# Mutating a nanobody against ADP-ribosyl-(dinitrogen reductase) hydrolase

The target was ADP-ribosyl-(dinitrogen reductase) hydrolase from Betaproteobacteria: MLLNNIVIVPEIRHKLETKHQVREIEVHQCFLNRDGPYVEDTEEEHATDSGYPTEWFVAETDKGRLLKVFFVYENGNVYVKSAFDANEKSIALYEQERDAAG

The starting nanobody, numbered sequentially along its chain, was: QVQLVESGGGMVQPGGSLRLSCAASGFRFRGYEMSWVRRAPGKGPEWVSYITALYGKTDYADSVKGRFTISRDNAKNTLYLQMNSLKPEDTALYYCARNKFYGDKPYYDIWGQGTQVTVSS

Predicted complex (target, then binder):
Amino acid sequence: MLLNNIVIVPEIRHKLETKHQVREIEVHQCFLNRDGPYVEDTEEEHATDSGYPTEWFVAETDKGRLLKVFFVYENGNVYVKSAFDANEKSIALYEQERDAAG
Amino acid sequence: QVQLVESGGGMVQPGGSLRLSCAASGFRFRGYEMSWVRRAPGKGPEWVSYITALYGKTDYADSVKGRFTISRDNAKNTLYLQMNSLKPEDTALYYCARNKFYGDKPYYDIWGQGTQVTVSS
């Protein structure tokens, strides 16, 4: 089960819970439930100083809630940067990415 | 105008089968988890089944497991409920409903008018 360490630091957890109404368990569910690629985020504002890209995906929680999850994979750890309800545009884009990966 | 329209209800004998349909319009159907909910005479709403938007995962109330099958056709914007081995206690007005989430809590924001299913000899 523990293929990678998922890290949600206190500041991110607080933001997820207060701004996005996303519980930490829902993020873990999204990583476990993911059926599709990780997509590299090429937006310059999301770039990291470390040179590791920000990546994202859309997945269902156990209840079927669709979340867009952003993270950075660095040295064996998955650092969650954000997670929030996926809007229709993000869902459509992710479906295109899933089809292309297929 | 967002709309859900159920059809396929009717009268059937115990042990019979019916297939309900729900035509969706005015929104991106494929992006939403959908549910069937029923309302028996004199009772409140009872959840029957849901199907998730992206993965198509399904779940059922214990009272209908093994007898009912939910499905969706995203190309036709249509939700279905195949009901087999019907019993008198399945008699109800059946609604399709669109699921949304407030945080991690699901709720139904759009309902259809319902289609009547009556199981009687």

Every structure here, like every gain, loss or tie, was computed rather than measured.

## Lysine 57 to arginine

Mutating the binder's lysine 57 to arginine rendered it more potent in the prediction, and this mutant became the incumbent. Lys57, in CDR2, had only grazed target Asn33 and Glu60. Arginine formed a salt bridge with Glu60 and hydrogen-bonded to the target's Thr61 backbone, probably because its broad guanidinium group can serve several partners. Binder Tyr55 also gained packing against target Ala59 and Arg98.

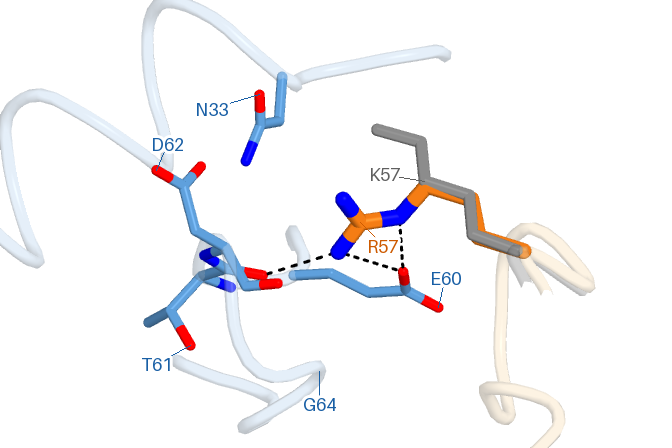
Lysine 57 (gray) to arginine (orange), with target residues including Glu60 and Thr61 in blue. In every panel, a dashed line is a polar contact in that particular model; only those that persist from model to model count as bonds in the text.

## Tyrosine 55 to serine

The predicted outcome of tyrosine 55 to serine was a large loss. This CDR2 tyrosine had rested against target Asn33, Arg34, Asp35, Ala59, Glu60 and Arg98, hydrogen-bonding to the Asp35 backbone. The mutant had no reliable pose; serine was presumably too small to cover that surface.

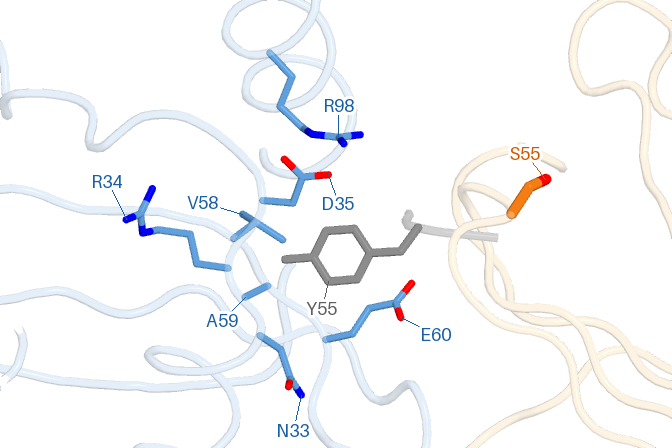
Tyrosine 55 to serine, overlaid on the incumbent's pose, near target Asp35 and Glu60.

## Arginine 28 to threonine

With arginine 28 mutated to threonine, the target was expected to find the binder an essentially unchanged partner. This CDR1 position traded packing on target Ala92 and a salt bridge to Glu95 for packing and a hydrogen bond at Glu88. Binder Arg30 also stopped packing against Glu95. The exchange apparently balanced out, and Arg28 stayed.

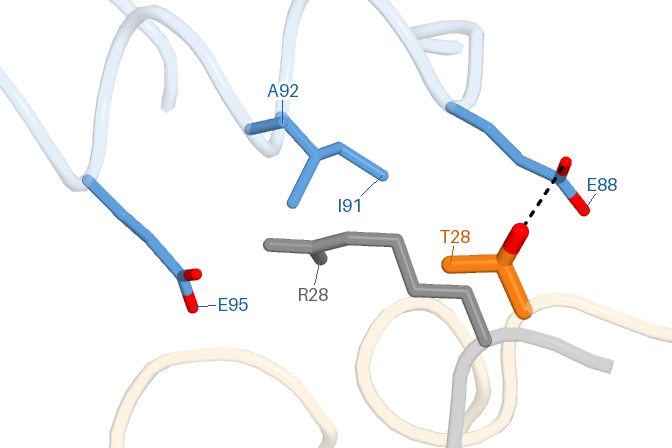
Arginine 28 to threonine, near target Glu88, Ala92 and Glu95.

## Tyrosine 55 to arginine

For tyrosine 55 to arginine, the computed verdict was strongly detrimental. No dependable complex emerged. Target Asp35 and Glu60 might seem to invite a positive charge, but Arg98 lay there too, and a flexible chain probably replaced the flat ring poorly.

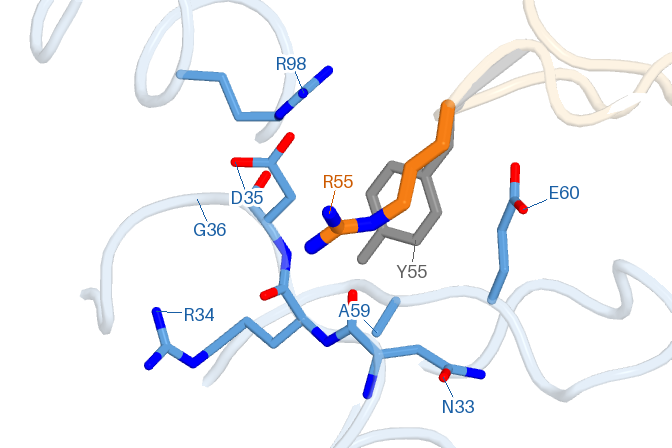
Tyrosine 55 to arginine, overlaid on the incumbent's pose, near target Asp35, Glu60 and Arg98.

## Tyrosine 32 to asparagine, arginine 57 to tyrosine

Tyrosine 32 to asparagine with arginine 57 to tyrosine rendered the modelled binder far less potent. The pair removed side chains that had hydrogen-bonded to target Glu88 and salt-bridged to Glu60, respectively. The pose was uncertain, and the blame could not be divided.

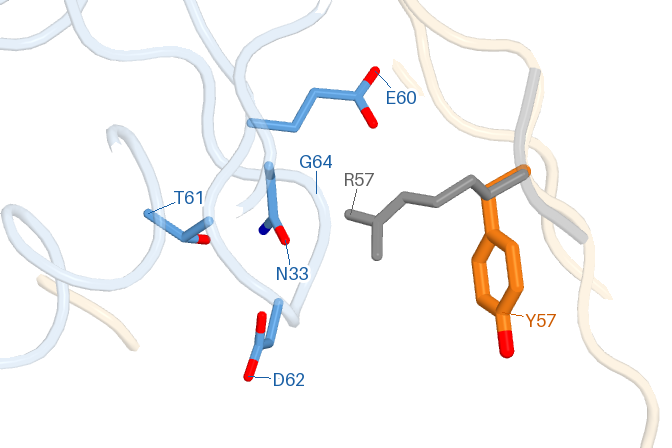
Arginine 57 to tyrosine, near target Glu60 and Thr61.

## Arginine 57 to asparagine

The outcome of arginine 57 to asparagine was a large loss in predicted engagement. The binder could not be placed reliably. Short, neutral asparagine could not form the salt bridge to target Glu60, and probably fell short of the Thr61 backbone.

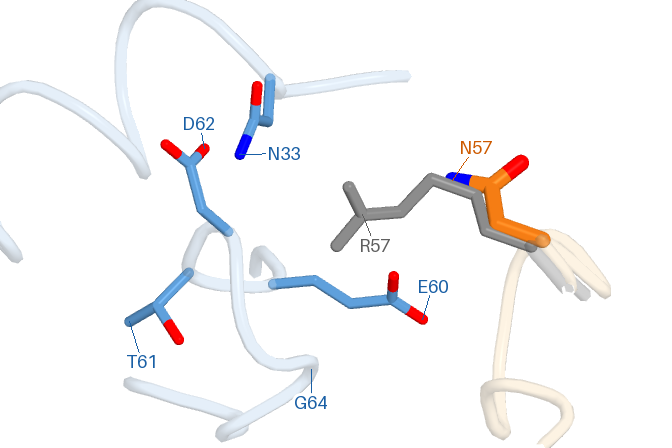
Arginine 57 to asparagine, overlaid on the incumbent's pose, near target Glu60 and Thr61.

## Tyrosine 55 to arginine, phenylalanine 101 to glycine

Given tyrosine 55 to arginine and phenylalanine 101 to glycine, the target was predicted to find a far looser partner. Glycine removed a CDR3 ring that had lain across target Lys63, Gly64 and Arg65, and no convincing pose remained. Arg55 had already been damaging alone, so glycine's share was unknown.

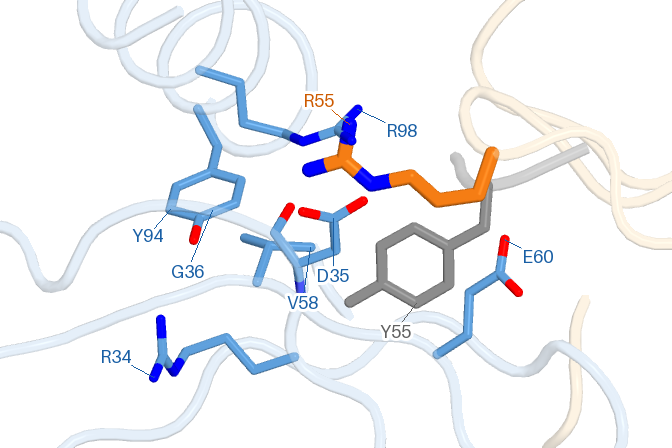
Tyrosine 55 to arginine, overlaid on the incumbent's pose, near target Asp35, Tyr94 and Arg98.

## Glycine 31 to isoleucine, glycine 103 to tyrosine

For glycine 31 to isoleucine with glycine 103 to tyrosine, the computed verdict was strongly beneficial, and both entered the incumbent. In CDR1, Gly31 had only skimmed target Leu66 and Ile91, whereas isoleucine nestled against Glu88 and Ile91. In CDR3, Gly103 had offered backbone hydrogen bonds to target Gln21 and Arg65. Tyrosine kept the latter, packed against Glu17, Gln21 and Arg23, and hydrogen-bonded to the Glu17 backbone.

Elsewhere on the binder, Leu54 and Asp104 gained packing, while Arg28 and Arg30 lost contacts around target Glu95. Newly buried surface plausibly explained the gain, though neither mutation was tested alone.

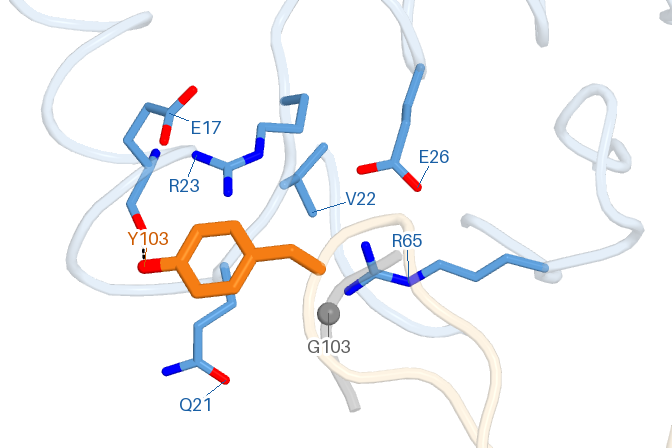
Glycine 103 to tyrosine, near target Glu17, Gln21 and Arg23.

## Arginine 28 to tyrosine, tyrosine 55 to phenylalanine

Arginine 28 to tyrosine with tyrosine 55 to phenylalanine left predicted potency about equal, and neither was kept. Position 28 lost its salt bridge, by now with target Glu88, but still packed there. Phe55 lost the hydrogen bond to the target's Asp35 backbone yet retained most of the packing, suggesting that the ring mattered more than the hydroxyl.

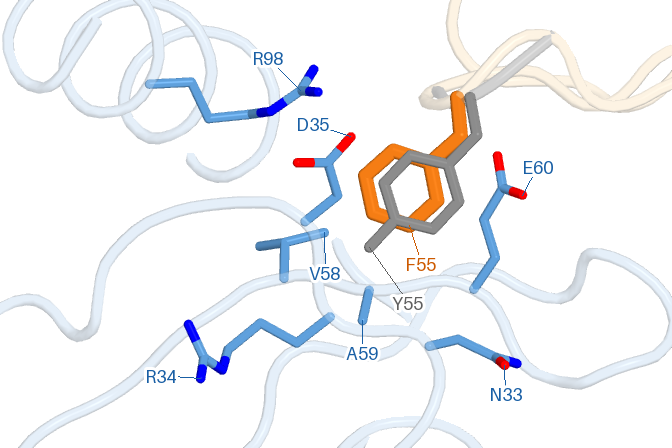
Tyrosine 55 to phenylalanine, near target Asp35, Glu60 and Arg98.

## Glutamate 33 to histidine

The predicted outcome of glutamate 33 to histidine was a large loss. Both CDR1 residues merely brushed target Lys63 and Gly64, and binder Asp104 lost packing against target Arg23. The contacts hardly explained such a drop; perhaps the negative charge had complemented Lys63.

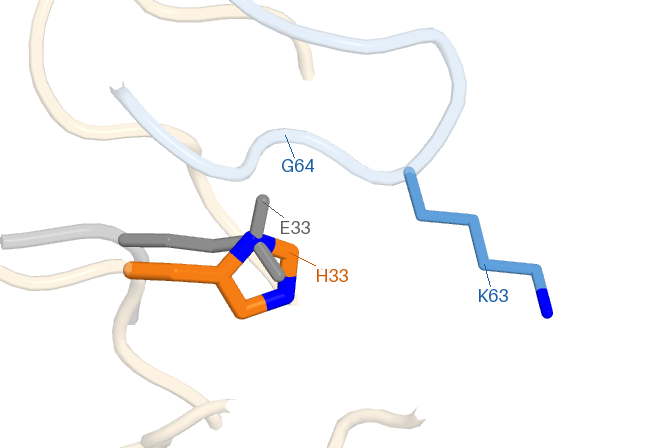
Glutamate 33 to histidine, near target Lys63 and Gly64.

## Arginine 57 to histidine

With arginine 57 mutated to histidine, the target was expected to find a looser partner. Arginine had salt-bridged to target Glu60 and hydrogen-bonded to the Thr61 and Asp62 backbones. Histidine, shorter and mostly uncharged, scarcely reached Glu60, which likely explained the decline.

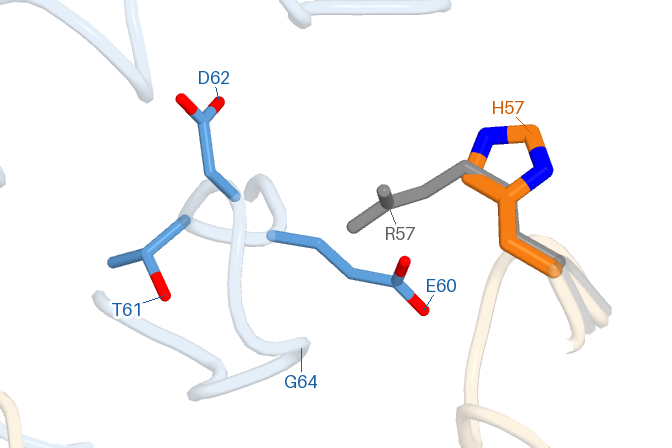
Arginine 57 to histidine, near target Glu60, Thr61 and Asp62.

## Threonine 52 to lysine, tyrosine 103 to asparagine

For threonine 52 to lysine with tyrosine 103 to asparagine, the computed verdict was severely detrimental, with no trustworthy pose. Thr52, in CDR2, had fitted against target Glu60 and Gly64, hydrogen-bonding to the former. Lysine may have crowded that spot, and asparagine may have forfeited the packing of Tyr103.

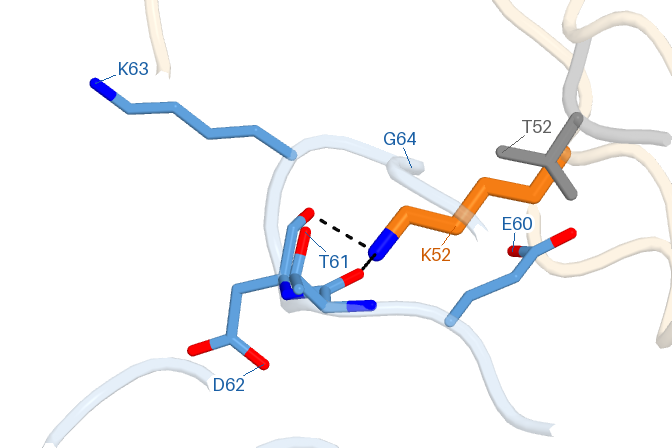
Threonine 52 to lysine, near target Glu60 and Gly64.

## Isoleucine 31 to alanine, phenylalanine 101 to tyrosine

Isoleucine 31 to alanine with phenylalanine 101 to tyrosine rendered the modelled binder less potent. Alanine kept target Glu88 but lost Ile91, while tyrosine exchanged packing on target Lys63 for a hydrogen bond to its backbone. Binder Tyr32 and Tyr55 gained hydrogen bonds too, but these apparently could not repay the lost packing.

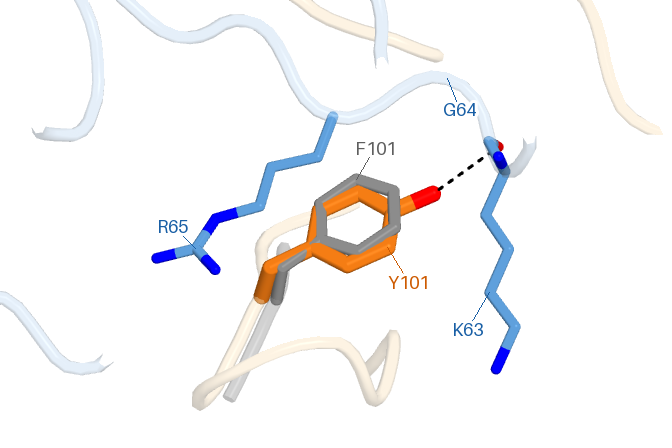
Phenylalanine 101 to tyrosine, near target Lys63, Gly64 and Arg65.

## Glutamate 33 to arginine, tyrosine 103 to serine

The outcome of glutamate 33 to arginine with tyrosine 103 to serine was a large predicted loss. Arginine hydrogen-bonded to the target's Lys63 backbone but brought like charges together. Serine retained only the backbone bond to target Arg65. Either could have hurt.

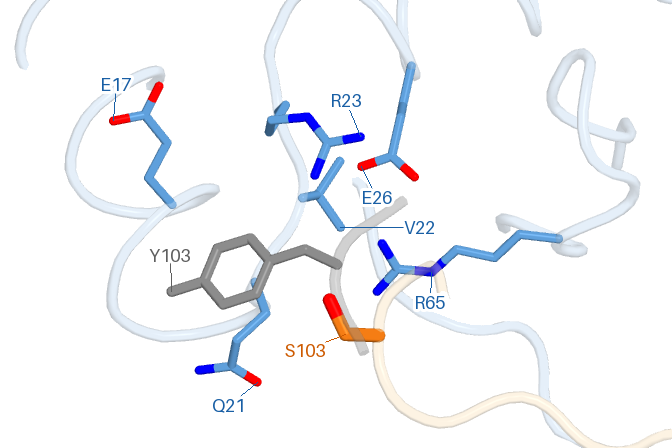
Tyrosine 103 to serine, near target Glu17, Gln21 and Arg65.

## Isoleucine 31 to tryptophan

With isoleucine 31 mutated to tryptophan, the target was predicted to find much the same partner. The larger ring touched target Ala92 as well as Glu88 and Ile91, but isoleucine seemingly covered the useful surface already, and it stayed.

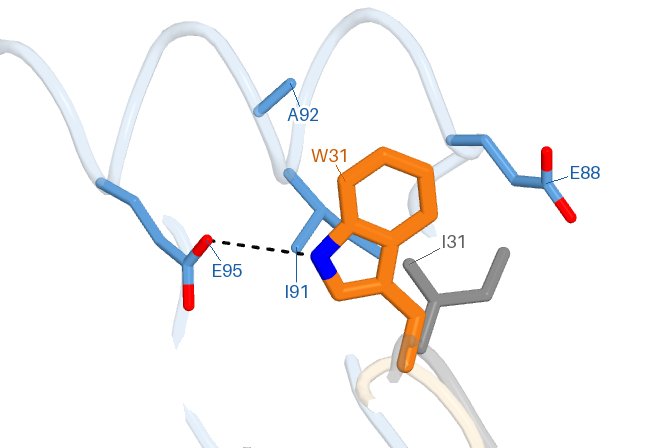
Isoleucine 31 to tryptophan, near target Glu88, Ile91 and Ala92.

## Tyrosine 55 to arginine, proline 106 to serine

For tyrosine 55 to arginine with proline 106 to serine, the computed verdict was strongly detrimental, and the pose was unresolved. Pro106, in CDR3, had only grazed target Lys63. Arg55 alone could account for the result, so it said little about proline.

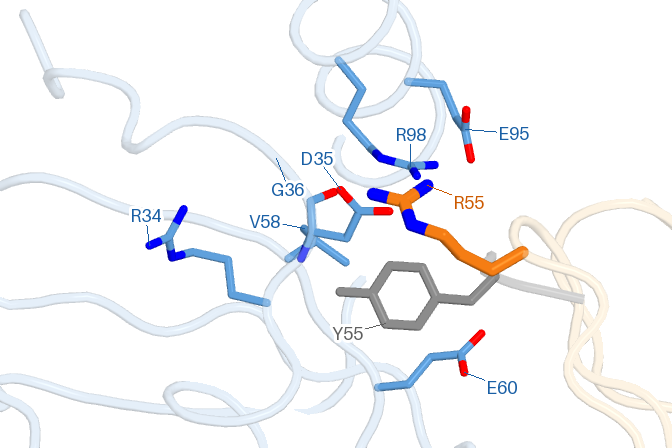
Tyrosine 55 to arginine, overlaid on the incumbent's pose, near target Asp35, Glu60 and Glu95.

## Tyrosine 103 to serine

Tyrosine 103 to serine by itself rendered the binder far less potent in the prediction. No reliable pose emerged. This isolated the tyrosine's importance, which probably lay in spanning target Glu17, Gln21 and Arg23 and reaching the Glu17 backbone.

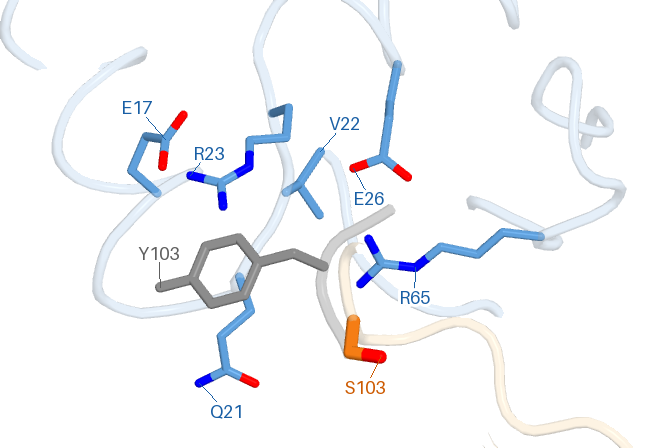
Tyrosine 103 to serine, overlaid on the incumbent's pose, near target Glu17, Gln21 and Arg23.

## Glutamate 33 to serine, phenylalanine 101 to serine

The predicted outcome of glutamate 33 to serine with phenylalanine 101 to serine was a large loss. A charge and a ring both vanished from beside target Lys63 and Gly64. The complex could not be modelled confidently, nor the two effects separated.

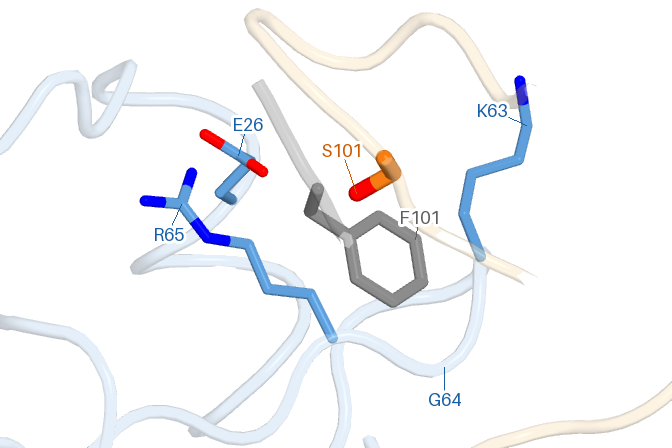
Phenylalanine 101 to serine, near target Lys63, Gly64 and Arg65.

## Arginine 28 to threonine, revisited

When arginine 28 to threonine was built into this incumbent, the target was expected to find a tighter partner, and the mutation was kept. Threonine replaced the salt bridge to target Glu88 with a hydrogen bond and still packed there, while binder Leu54 lost packing against target Glu95. These contacts did not explain the gain. The same mutation had been neutral before Ile31 and Tyr103 arrived, so its value apparently depended on context.

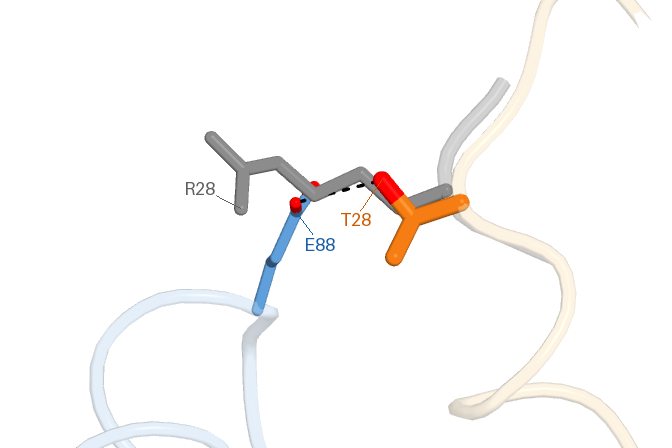
Arginine 28 to threonine, near target Glu88.

## What the predictions favored

The best design carried Thr28, Ile31, Arg57 and Tyr103, had a confidently modelled interface, and was predicted to bind far better than the start: QVQLVESGGGMVQPGGSLRLSCAASGFTFRIYEMSWVRRAPGKGPEWVSYITALYGRTDYADSVKGRFTISRDNAKNTLYLQMNSLKPEDTALYYCARNKFYYDKPYYDIWGQGTQVTVSS

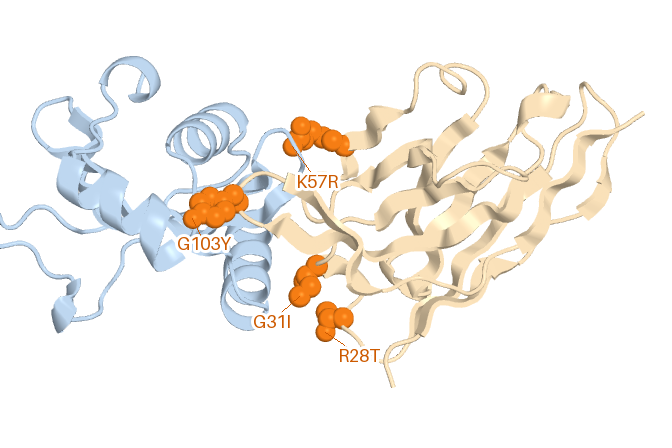
The final complex, target pale blue and binder pale orange, with side chains differing from the start as orange spheres.

The predictions favored a binder that surrounded target Glu60 with CDR2: compact Thr52, Leu54, an aromatic ring at 55, and a long, positive arginine at 57. In CDR3 they favored Tyr103 across target Glu17, Gln21 and Arg23, alongside the retained Phe101 on target Lys63 to Arg65 and Asp104 paired with target Arg23. In CDR1 they favored a sizeable hydrophobic residue at 31 against target Ile91, glutamate at 33 and, in that setting, threonine at 28.

They disfavored serine or arginine at 55, serine at 103, shorter side chains at 57 and histidine at 33, even though that last position made little direct contact.